# Designing a minibinder for an arginine-rich surface of a DUF3168 protein

A surface crowded with arginine poses a particular chemical problem. Its guanidinium groups are well hydrated and sit on long, flexible side chains, so a binder that covers them must repay the loss of both water and mobility. The site considered here, on a DUF3168 domain-containing protein from Microbacteriaceae, interspersed such charges with a few nonpolar and neutral polar groups. Its partner was a helical minibinder of 93 residues. All structures and binding effects below were computed and should be read as predictions, not measurements.

Target sequence: MRFADVEAAVIPFIKARAGGVTVSTKVPATRPATFVRAWANGGAAINRVLEDVQVTVDVWAPSQPAASALAATIRTAFLNDLQAAFPLVRGVSEVTRPYSQPDETSERYRATYSLRVRATRT

Starting binder sequence: SREAKIEAAFKKLDELIDKKPLDLEAVKNALDDTYELISDSTPENQQRFVDLLLKSYRKVKETGDPEKIKEIRKSILEVTIPGVDFKALLAQQ

Backbone model:
Amino acid sequence: MRFADVEAAVIPFIKARAGGVTVSTKVPATRPATFVRAWANGGAAINRVLEDVQVTVDVWAPSQPAASALAATIRTAFLNDLQAAFPLVRGVSEVTRPYSQPDETSERYRATYSLRVRATRT
Amino acid sequence: SREAKIEAAFKKLDELIDKKPLDLEAVKNALDDTYELISDSTPENQQRFVDLLLKSYRKVKETGDPEKIKEIRKSILEVTIPGVDFKALLAQQ
Repeated sequence: MRFADVEAAVIPFIKARAGGVTVSTKVPATRPATFVRAWANGGAAINRVLEDVQVTVDVWAPSQPAASALAATIRTAFLNDLQAAFPLVRGVSEVTRPYSQPDETSERYRATYSLRVRATRT
Repeated sequence: SREAKIEAAFKKLDELIDKKPLDLEAVKNALDDTYELISDSTPENQQRFVDLLLKSYRKVKETGDPEKIKEIRKSILEVTIPGVDFKALLAQQ
């Protein structure tokens, strides 16, 4: 049994729904004014066919309203669209709704999701 | 409904187990689909799944194919259901 690479699925999914902003698993060396970091940062196997994968999504933008709005757009996509776009995701739950967590120089919003992912045979 | 999905999964699994010729990959995939639904379900559903696992083992043994028997045995031994010792159950078959 092998579990899907969640990061490989969510990066293009977010980019398609957030107007083509830069989305990556790391903070880029040269930061765009608006960008998103998404990465798998925890979780646990439930059994041989299911695991929960925790995905954190950070959104940076030039203003707090812009960062909040982009985070809300991504939240709506995760809660409403992700399972249809990626059928191996069997469930999506919200661990932390988007909240402001500025870094020293930028407006940032953070949200955390738990994705229930089906294993496949290979 | 969840109960309707479980019933449909059981029916599909049972149909695949009885199919001639036996399609072992389809049976294994249906076992996984069914287990996904019943692993946190009622003891009644879990016991029904155990019965179908044992039926699948018997049907695969009827093929006489040692590699298929090894494959289905491995699939069954990977399953966890509370209170069930599959190694012991398979030894009784």

The target presented Ile46, Asn47, Leu50, Arg90, Arg116 and Arg118 on strands, and Met1, Arg48, Val49 and Arg121 on loops. The starting binder met it mainly through Lys28, Asp32, Asp33, Tyr35, Glu36 and Ser39 of helix 2, with Glu78 contributing from helix 4. Mutations always refer to the binder, and each mutant was compared with the parent sequence, meaning the best design up to that point.

## 1. Y35L

With the Y35L mutation, the binder was predicted to bind the target more strongly. Tyr35, in helix 2, had rested against the target's Asn47, Arg48 and Val49. Leucine kept the contacts with Asn47 and Val49, while the binder's Asn29 gained a hydrogen bond to target Arg121. A compact aliphatic side chain may have fitted this patch better than an aromatic ring. The mutant became the parent sequence.

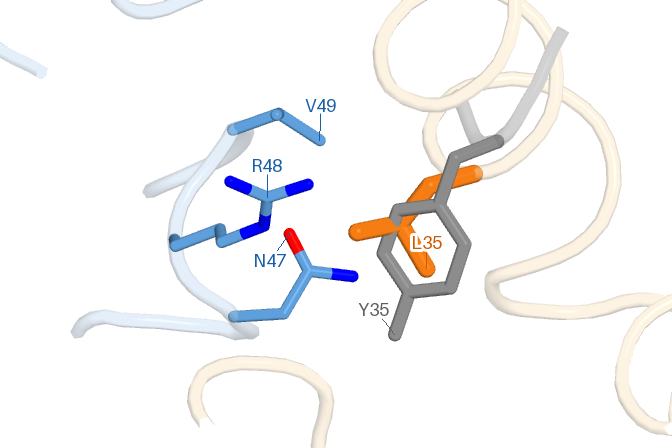
Y35L beside target Asn47, Arg48 and Val49, with the old side chain in gray, the new one in orange and target residues in blue. Each close-up shows one of several predicted models, with close polar atoms joined by dashes; the text counts only contacts that most of the models share.

## 2. L22N

When the binder took on L22N, its predicted engagement with the target was preserved. Neither leucine nor asparagine at this loop position made a lasting contact with the target, which probably explains why the change in polarity mattered little. The parent sequence was retained.

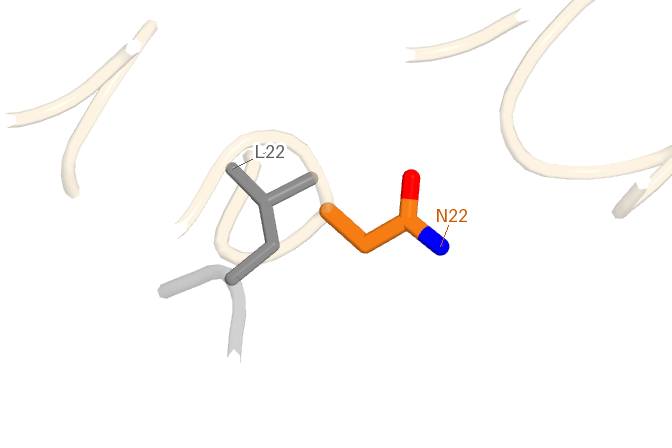
L22N, with no target residue near enough to be drawn.

## 3. E78D

The E78D mutation was a predicted improvement on the parent sequence. Glu78, in helix 4, had formed a salt bridge with target Arg48, whereas aspartate, with the same charge but one methylene fewer, only grazed it. The contacts did not explain the gain. Asp78 was carried forward.

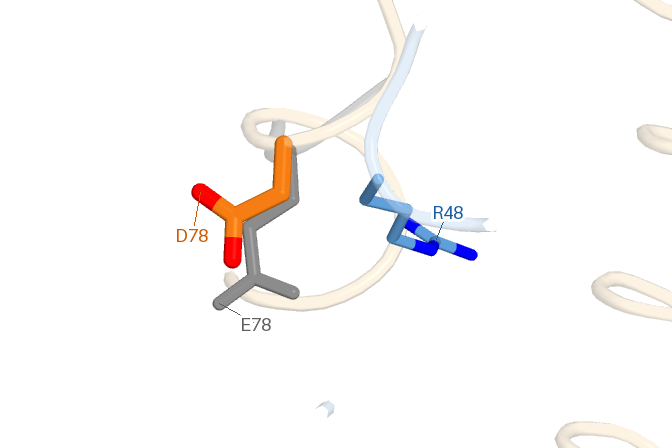
E78D beside target Arg48.

## 4. D32T

The D32T complex was predicted to be far weaker than that of the parent sequence. Asp32, in helix 2, had lain against the target's Val49 and formed salt bridges with Arg48 and Arg121. With threonine, no reliable binding pose emerged. A neutral hydroxyl presumably could not replace a carboxylate between these positive charges, and the mutation was discarded.

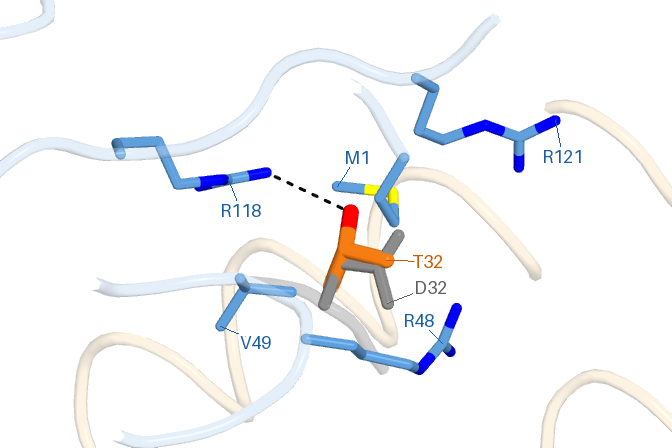
D32T among target Met1, Arg48, Val49, Arg118 and Arg121.

## 5. S75Y

Introducing S75Y strengthened predicted binding. Ser75, in helix 4, had been joined to target Arg48 by a backbone hydrogen bond, whereas tyrosine packed against that residue. Elsewhere in the binder, Leu35 came into contact with Arg48, Asp78 formed a salt bridge with it, and Thr80 settled against target Asn47. Aromatic rings associate well with arginine, and this one may have steadied Arg48 for its other partners. The mutant became the parent sequence.

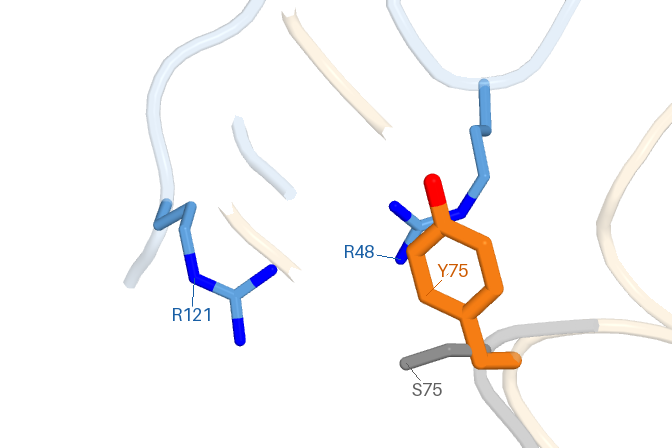
S75Y beside target Arg48 and Arg121.

## 6. A88E

A binder carrying A88E was expected to engage the target about as well as before. Position 88, in helix 5, had no persistent target contact as either alanine or glutamate. Negative charge added away from the interface apparently did little, even against so basic a site. The mutation was not kept.

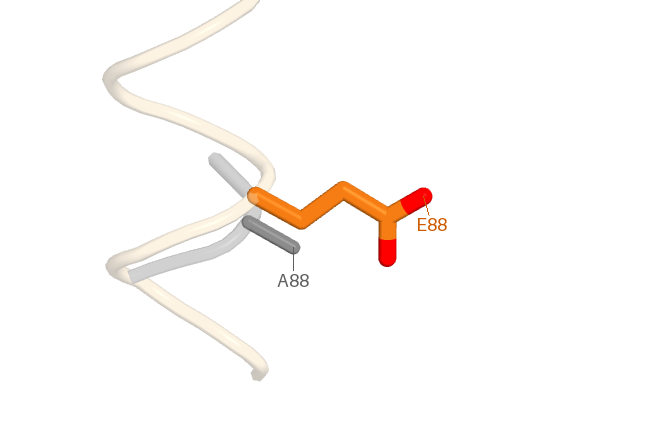
A88E, with no target residue within drawing distance.

## 7. K28R, E36R and Y75H

Together, K28R, E36R and Y75H were predicted to be a large regression from the parent sequence. Lys28 had lain against target Arg121 despite their like charges, and Tyr75 against Arg48. Glu36 had packed against the target's Leu50 and Arg90 while forming salt bridges with Arg90 and Arg118. The mutant could not be docked with confidence. Charge reversal at position 36 was a plausible cause, although the mutations were not separated. None was retained.

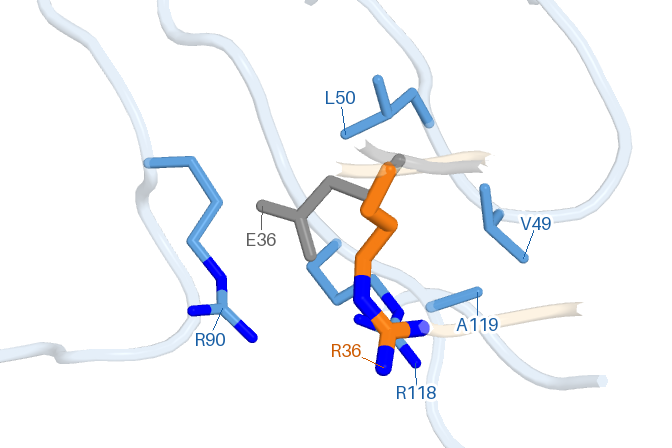
E36R, with the mutant overlaid on the earlier pose near target Leu50, Arg90 and Arg118.

## 8. D33E, E36Q and D78A

The mutant combining D33E, E36Q and D78A was predicted to bind much less tightly. In the parent sequence, Asp33 had paired with target Arg118, Glu36 with Arg90 and Arg118, and Asp78 with Arg48. The mutations lengthened the first acid and removed the charge of the others, and no dependable pose was found. Weakened charge pairing was the likely reason, but no single mutation could be blamed. The set was discarded.

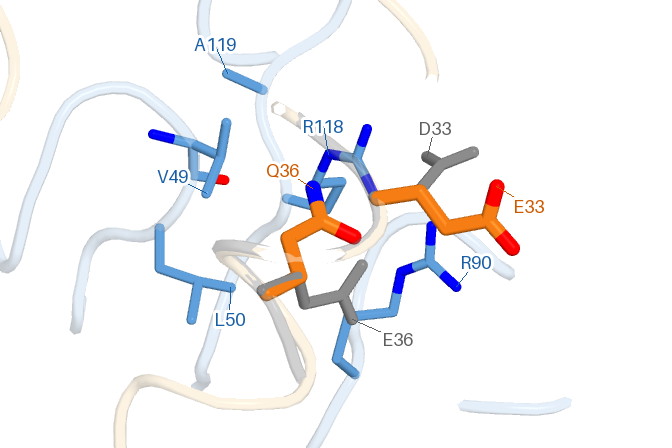
E36Q and D33E, with the mutant overlaid on the earlier pose near target Leu50, Arg90 and Arg118.

## 9. E25T

With E25T, the binder was predicted to bind about as strongly as the parent sequence. Glu25, in helix 2, had formed a salt bridge with target Arg121, and threonine made no stable contact. That bridge therefore seemed dispensable, perhaps because Asp32 also served the same arginine. Glu25 stayed in place.

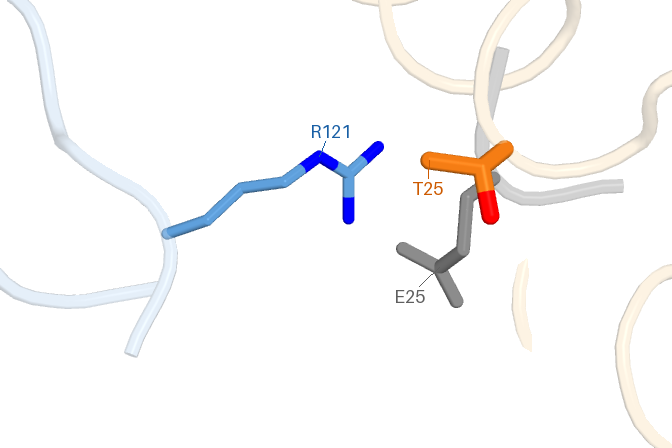
E25T beside target Arg121.

## 10. A4E

The A4E mutation left predicted engagement essentially intact. Neither residue at this helix 1 position maintained contact with the target. As at position 88, an acid without a partner appeared to offer nothing, and the parent sequence was unchanged.

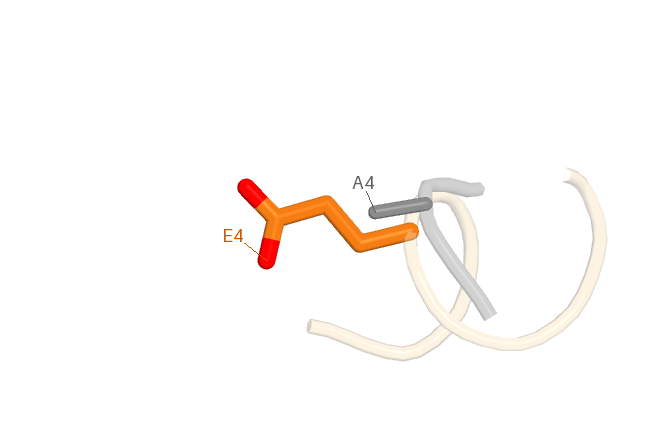
A4E, with no target residue close enough to appear.

## 11. K28Y, N29A and N45E

The combination of K28Y, N29A and N45E was a predicted improvement on the parent sequence. Lys28 had held a positive charge against target Arg121, and Asn29 had hydrogen-bonded to it. Tyr28 and Ala29 merely brushed that arginine, while position 45, in helix 3, had no lasting target contact before or after. Relief of repulsion may have outweighed the lost hydrogen bond, but the credit could not be divided. All three mutations were carried forward.

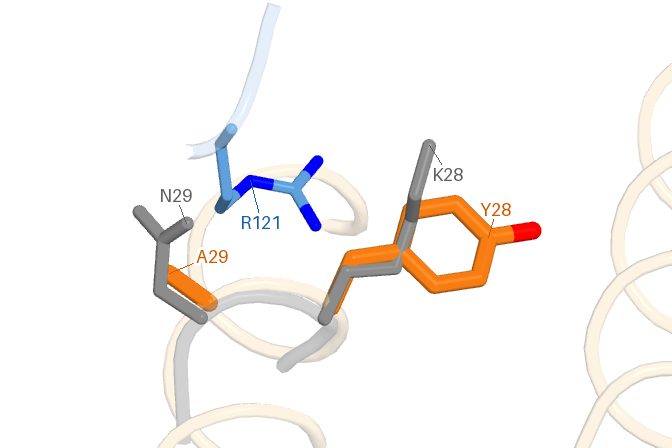
K28Y and N29A beside target Arg121.

## 12. A29D, S39E and Y75E

The complex bearing A29D, S39E and Y75E was predicted to be far weaker. Asp29 only skimmed the target's Arg118 and Arg121. Glu39 lay against Ile46 instead of making serine's hydrogen bond to Asn47. Glu75 exchanged the tyrosine's packing for a backbone hydrogen bond to Arg48 and salt bridges with Arg48 and Arg121.

Although the binder gained some contacts elsewhere, its Glu25 and Asp40 lost their salt bridges with target Arg121 and Arg116, respectively, and Leu35 traded packing against Asn47 for a backbone hydrogen bond. The new acids seemed to rearrange the interface without reinforcing it, though their separate effects were unknown. The mutant was set aside.

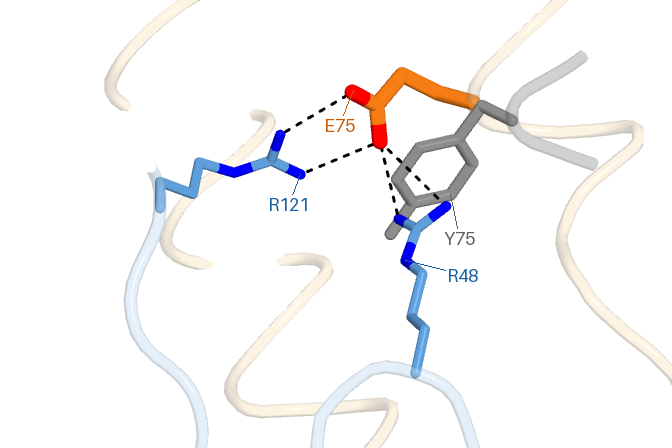
Y75E beside target Arg48 and Arg121.

## 13. A29L, L35A and Y75S

Introducing A29L, L35A and Y75S greatly weakened predicted binding. The binder adopted a different pose, in which Leu29 lay against the target's Met1, Val49 and Arg121. Ala35 kept none of leucine's contacts with Asn47, Arg48 and Val49, and Ser75 hydrogen-bonded to Asn47 in place of tyrosine's packing against Arg48. Shrinking positions 35 and 75 may have loosened the original pose, or bulk at 29 may have displaced it. The parent sequence was retained.

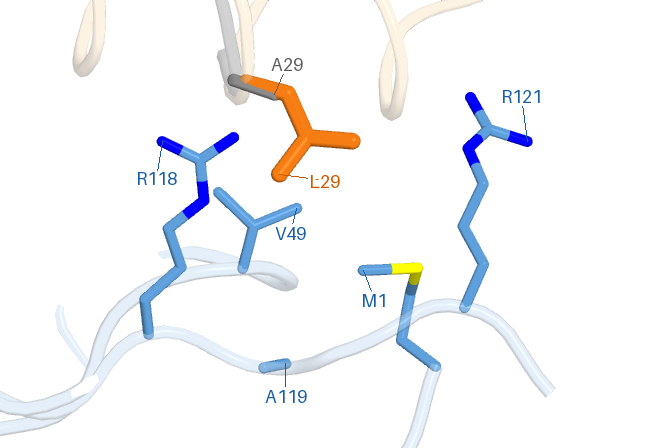
A29L near target Met1, Val49 and Arg121, with the earlier binder overlaid on the new pose.

## 14. S39L

When the binder took on S39L, its predicted engagement was severely impaired. The helix 2 serine had hydrogen-bonded to target Asn47, whereas leucine rested against Ile46. The binder's Asp32 gained packing against Arg121, but Asp40 lost its salt bridge with Arg116 and Thr80 left Asn47. Glu39 had made the same switch to Ile46, suggesting that this position suited a small hydrogen-bonding side chain. Ser39 was kept.

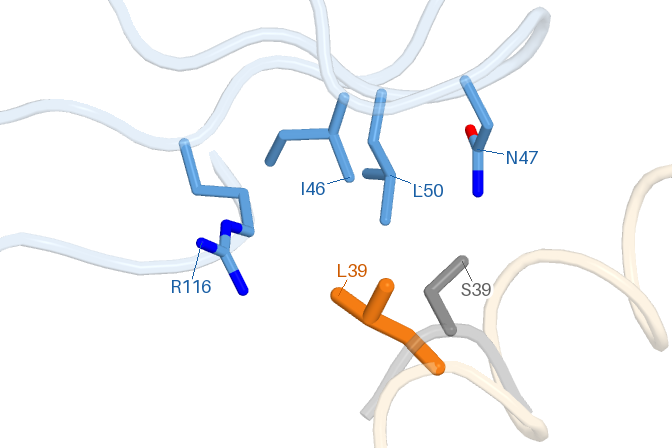
S39L among target Ile46, Asn47, Leu50 and Arg116.

## 15. D33Q

The D33Q mutation was a large predicted step back from the parent sequence. Asp33, in helix 2, had formed a salt bridge with target Arg118, which glutamine scarcely reached, and the neighbouring Asp32 lost contact with target Met1. Unlike the bridge from Glu25, this one appeared important, and a longer, neutral amide was apparently no substitute. The mutation was discarded.

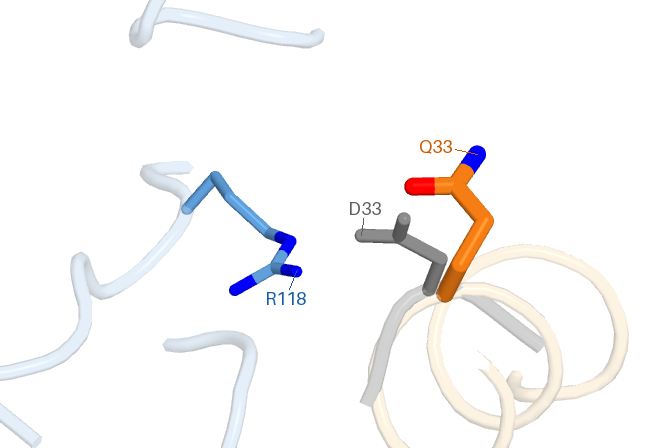
D33Q beside target Arg118.

## 16. E36Y

The E36Y mutant was predicted to bind far less tightly. Tyrosine packed against the target's Leu50, Arg90 and Arg118 and made a backbone hydrogen bond with Arg90, but glutamate's salt bridges disappeared. Target Arg121 also lost its pairing with Glu25 and Asp32, turning to Asp78, and Asp32 left target Met1. Aromatic packing, useful at position 75, seemingly could not replace charge here. Glu36 was retained.

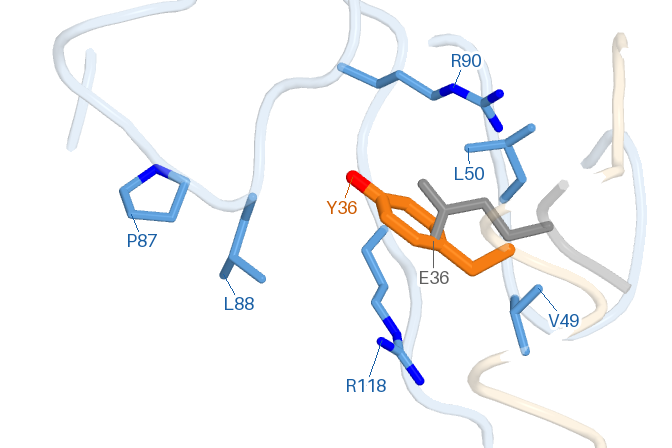
E36Y among target residues including Leu50, Arg90 and Arg118.

## 17. E36K

With E36K, the binder was expected to bind much more weakly. Lysine put a positive charge where glutamate had paired with the target's Arg90 and Arg118, and no trustworthy pose resulted. Repulsion probably compounded the loss of the carboxylate, in keeping with the earlier mutant containing E36R. The parent sequence stood.

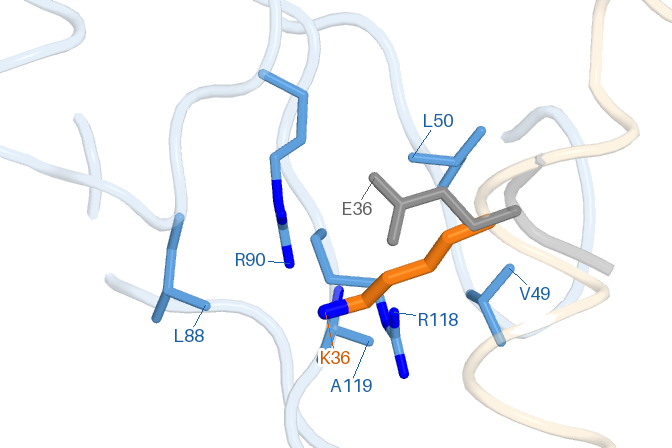
E36K, with the mutant overlaid on the earlier pose near target Leu50, Arg90 and Arg118.

## 18. L35N

The L35N mutation sharply impaired predicted engagement. Leucine had packed against the target's Asn47, Arg48 and Val49; asparagine kept only the Val49 packing and made a backbone hydrogen bond with Asn47. The binder's Asp32, Ser39 and Asp40 also lost their polar links to Arg121, Asn47 and Arg116, respectively. Since the two residues are similar in size, leucine's nonpolar surface was probably what seated the helix. The mutant was not kept.

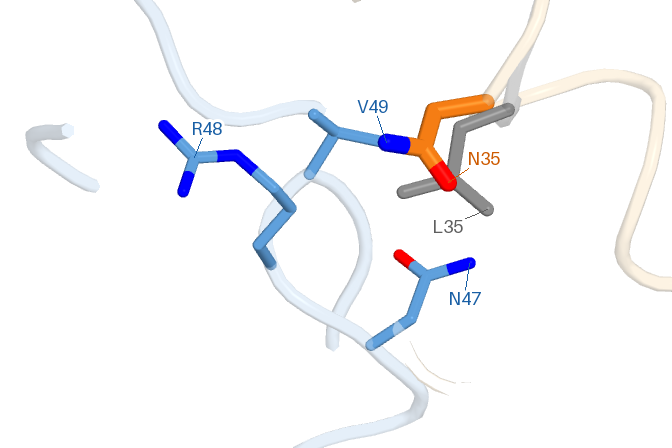
L35N beside target Asn47, Arg48 and Val49.

## 19. A29R, E36S and Y75I

Together, A29R, E36S and Y75I fell far below the parent sequence in predicted binding. They placed a positive charge near target Arg121, removed the carboxylate serving Arg90 and Arg118, and took the ring away from Arg48. The binding pose could no longer be modelled reliably. Any of these changes might have contributed, although every mutant lacking Glu36 had fared much worse. The set was discarded.

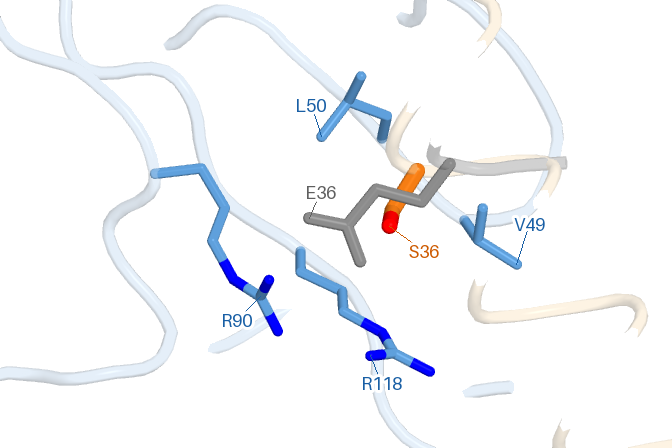
E36S among target Val49, Leu50, Arg90 and Arg118.

## What the target asked of a binder

The best design overall was mutant 11, which carried K28Y, N29A, Y35L, N45E, S75Y and E78D. It was predicted to bind far better than the starting design, through a confidently modelled interface.

Final binder sequence: SREAKIEAAFKKLDELIDKKPLDLEAVYAALDDTLELISDSTPEEQQRFVDLLLKSYRKVKETGDPEKIKEIRKYILDVTIPGVDFKALLAQQ

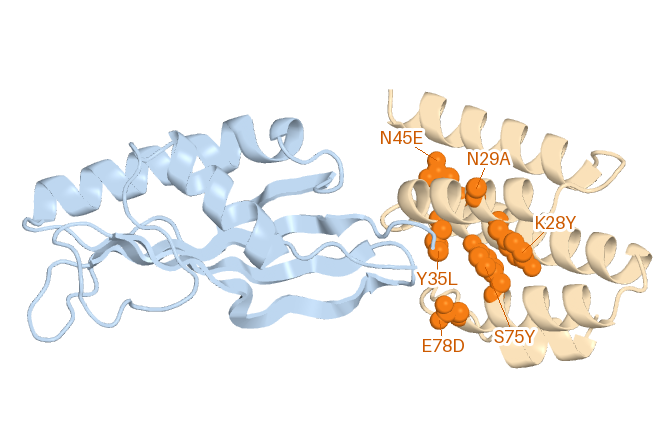
The whole final complex, with the target in pale blue, the binder in pale orange and side chains that differ from the start as orange spheres.

The predictions favored precisely placed carboxylates on binder helix 2: Asp32 for the target's Arg48 and Arg121, Asp33 for Arg118, and Glu36 for Arg90 and Arg118. Alongside these, they favored a compact nonpolar leucine at position 35, against Asn47, Arg48 and Val49, and a small serine at position 39, hydrogen-bonded to Asn47. On helix 4, they preferred an aromatic Tyr75 and a short acidic Asp78 around Arg48. The binder's Asp40 and Thr80 also met target Arg116 and Asn47, but were never varied. Uncharged residues at positions 28 and 29 were favored only as part of a combined change.

The predictions argued against neutralizing positions 32, 33 or 36, reversing the charge at 36, putting a small polar residue at 35, or enlarging 39. Acids added away from the interface brought no predicted benefit, so negative charge appeared useful mainly where it met a particular arginine without disturbing the surrounding packing.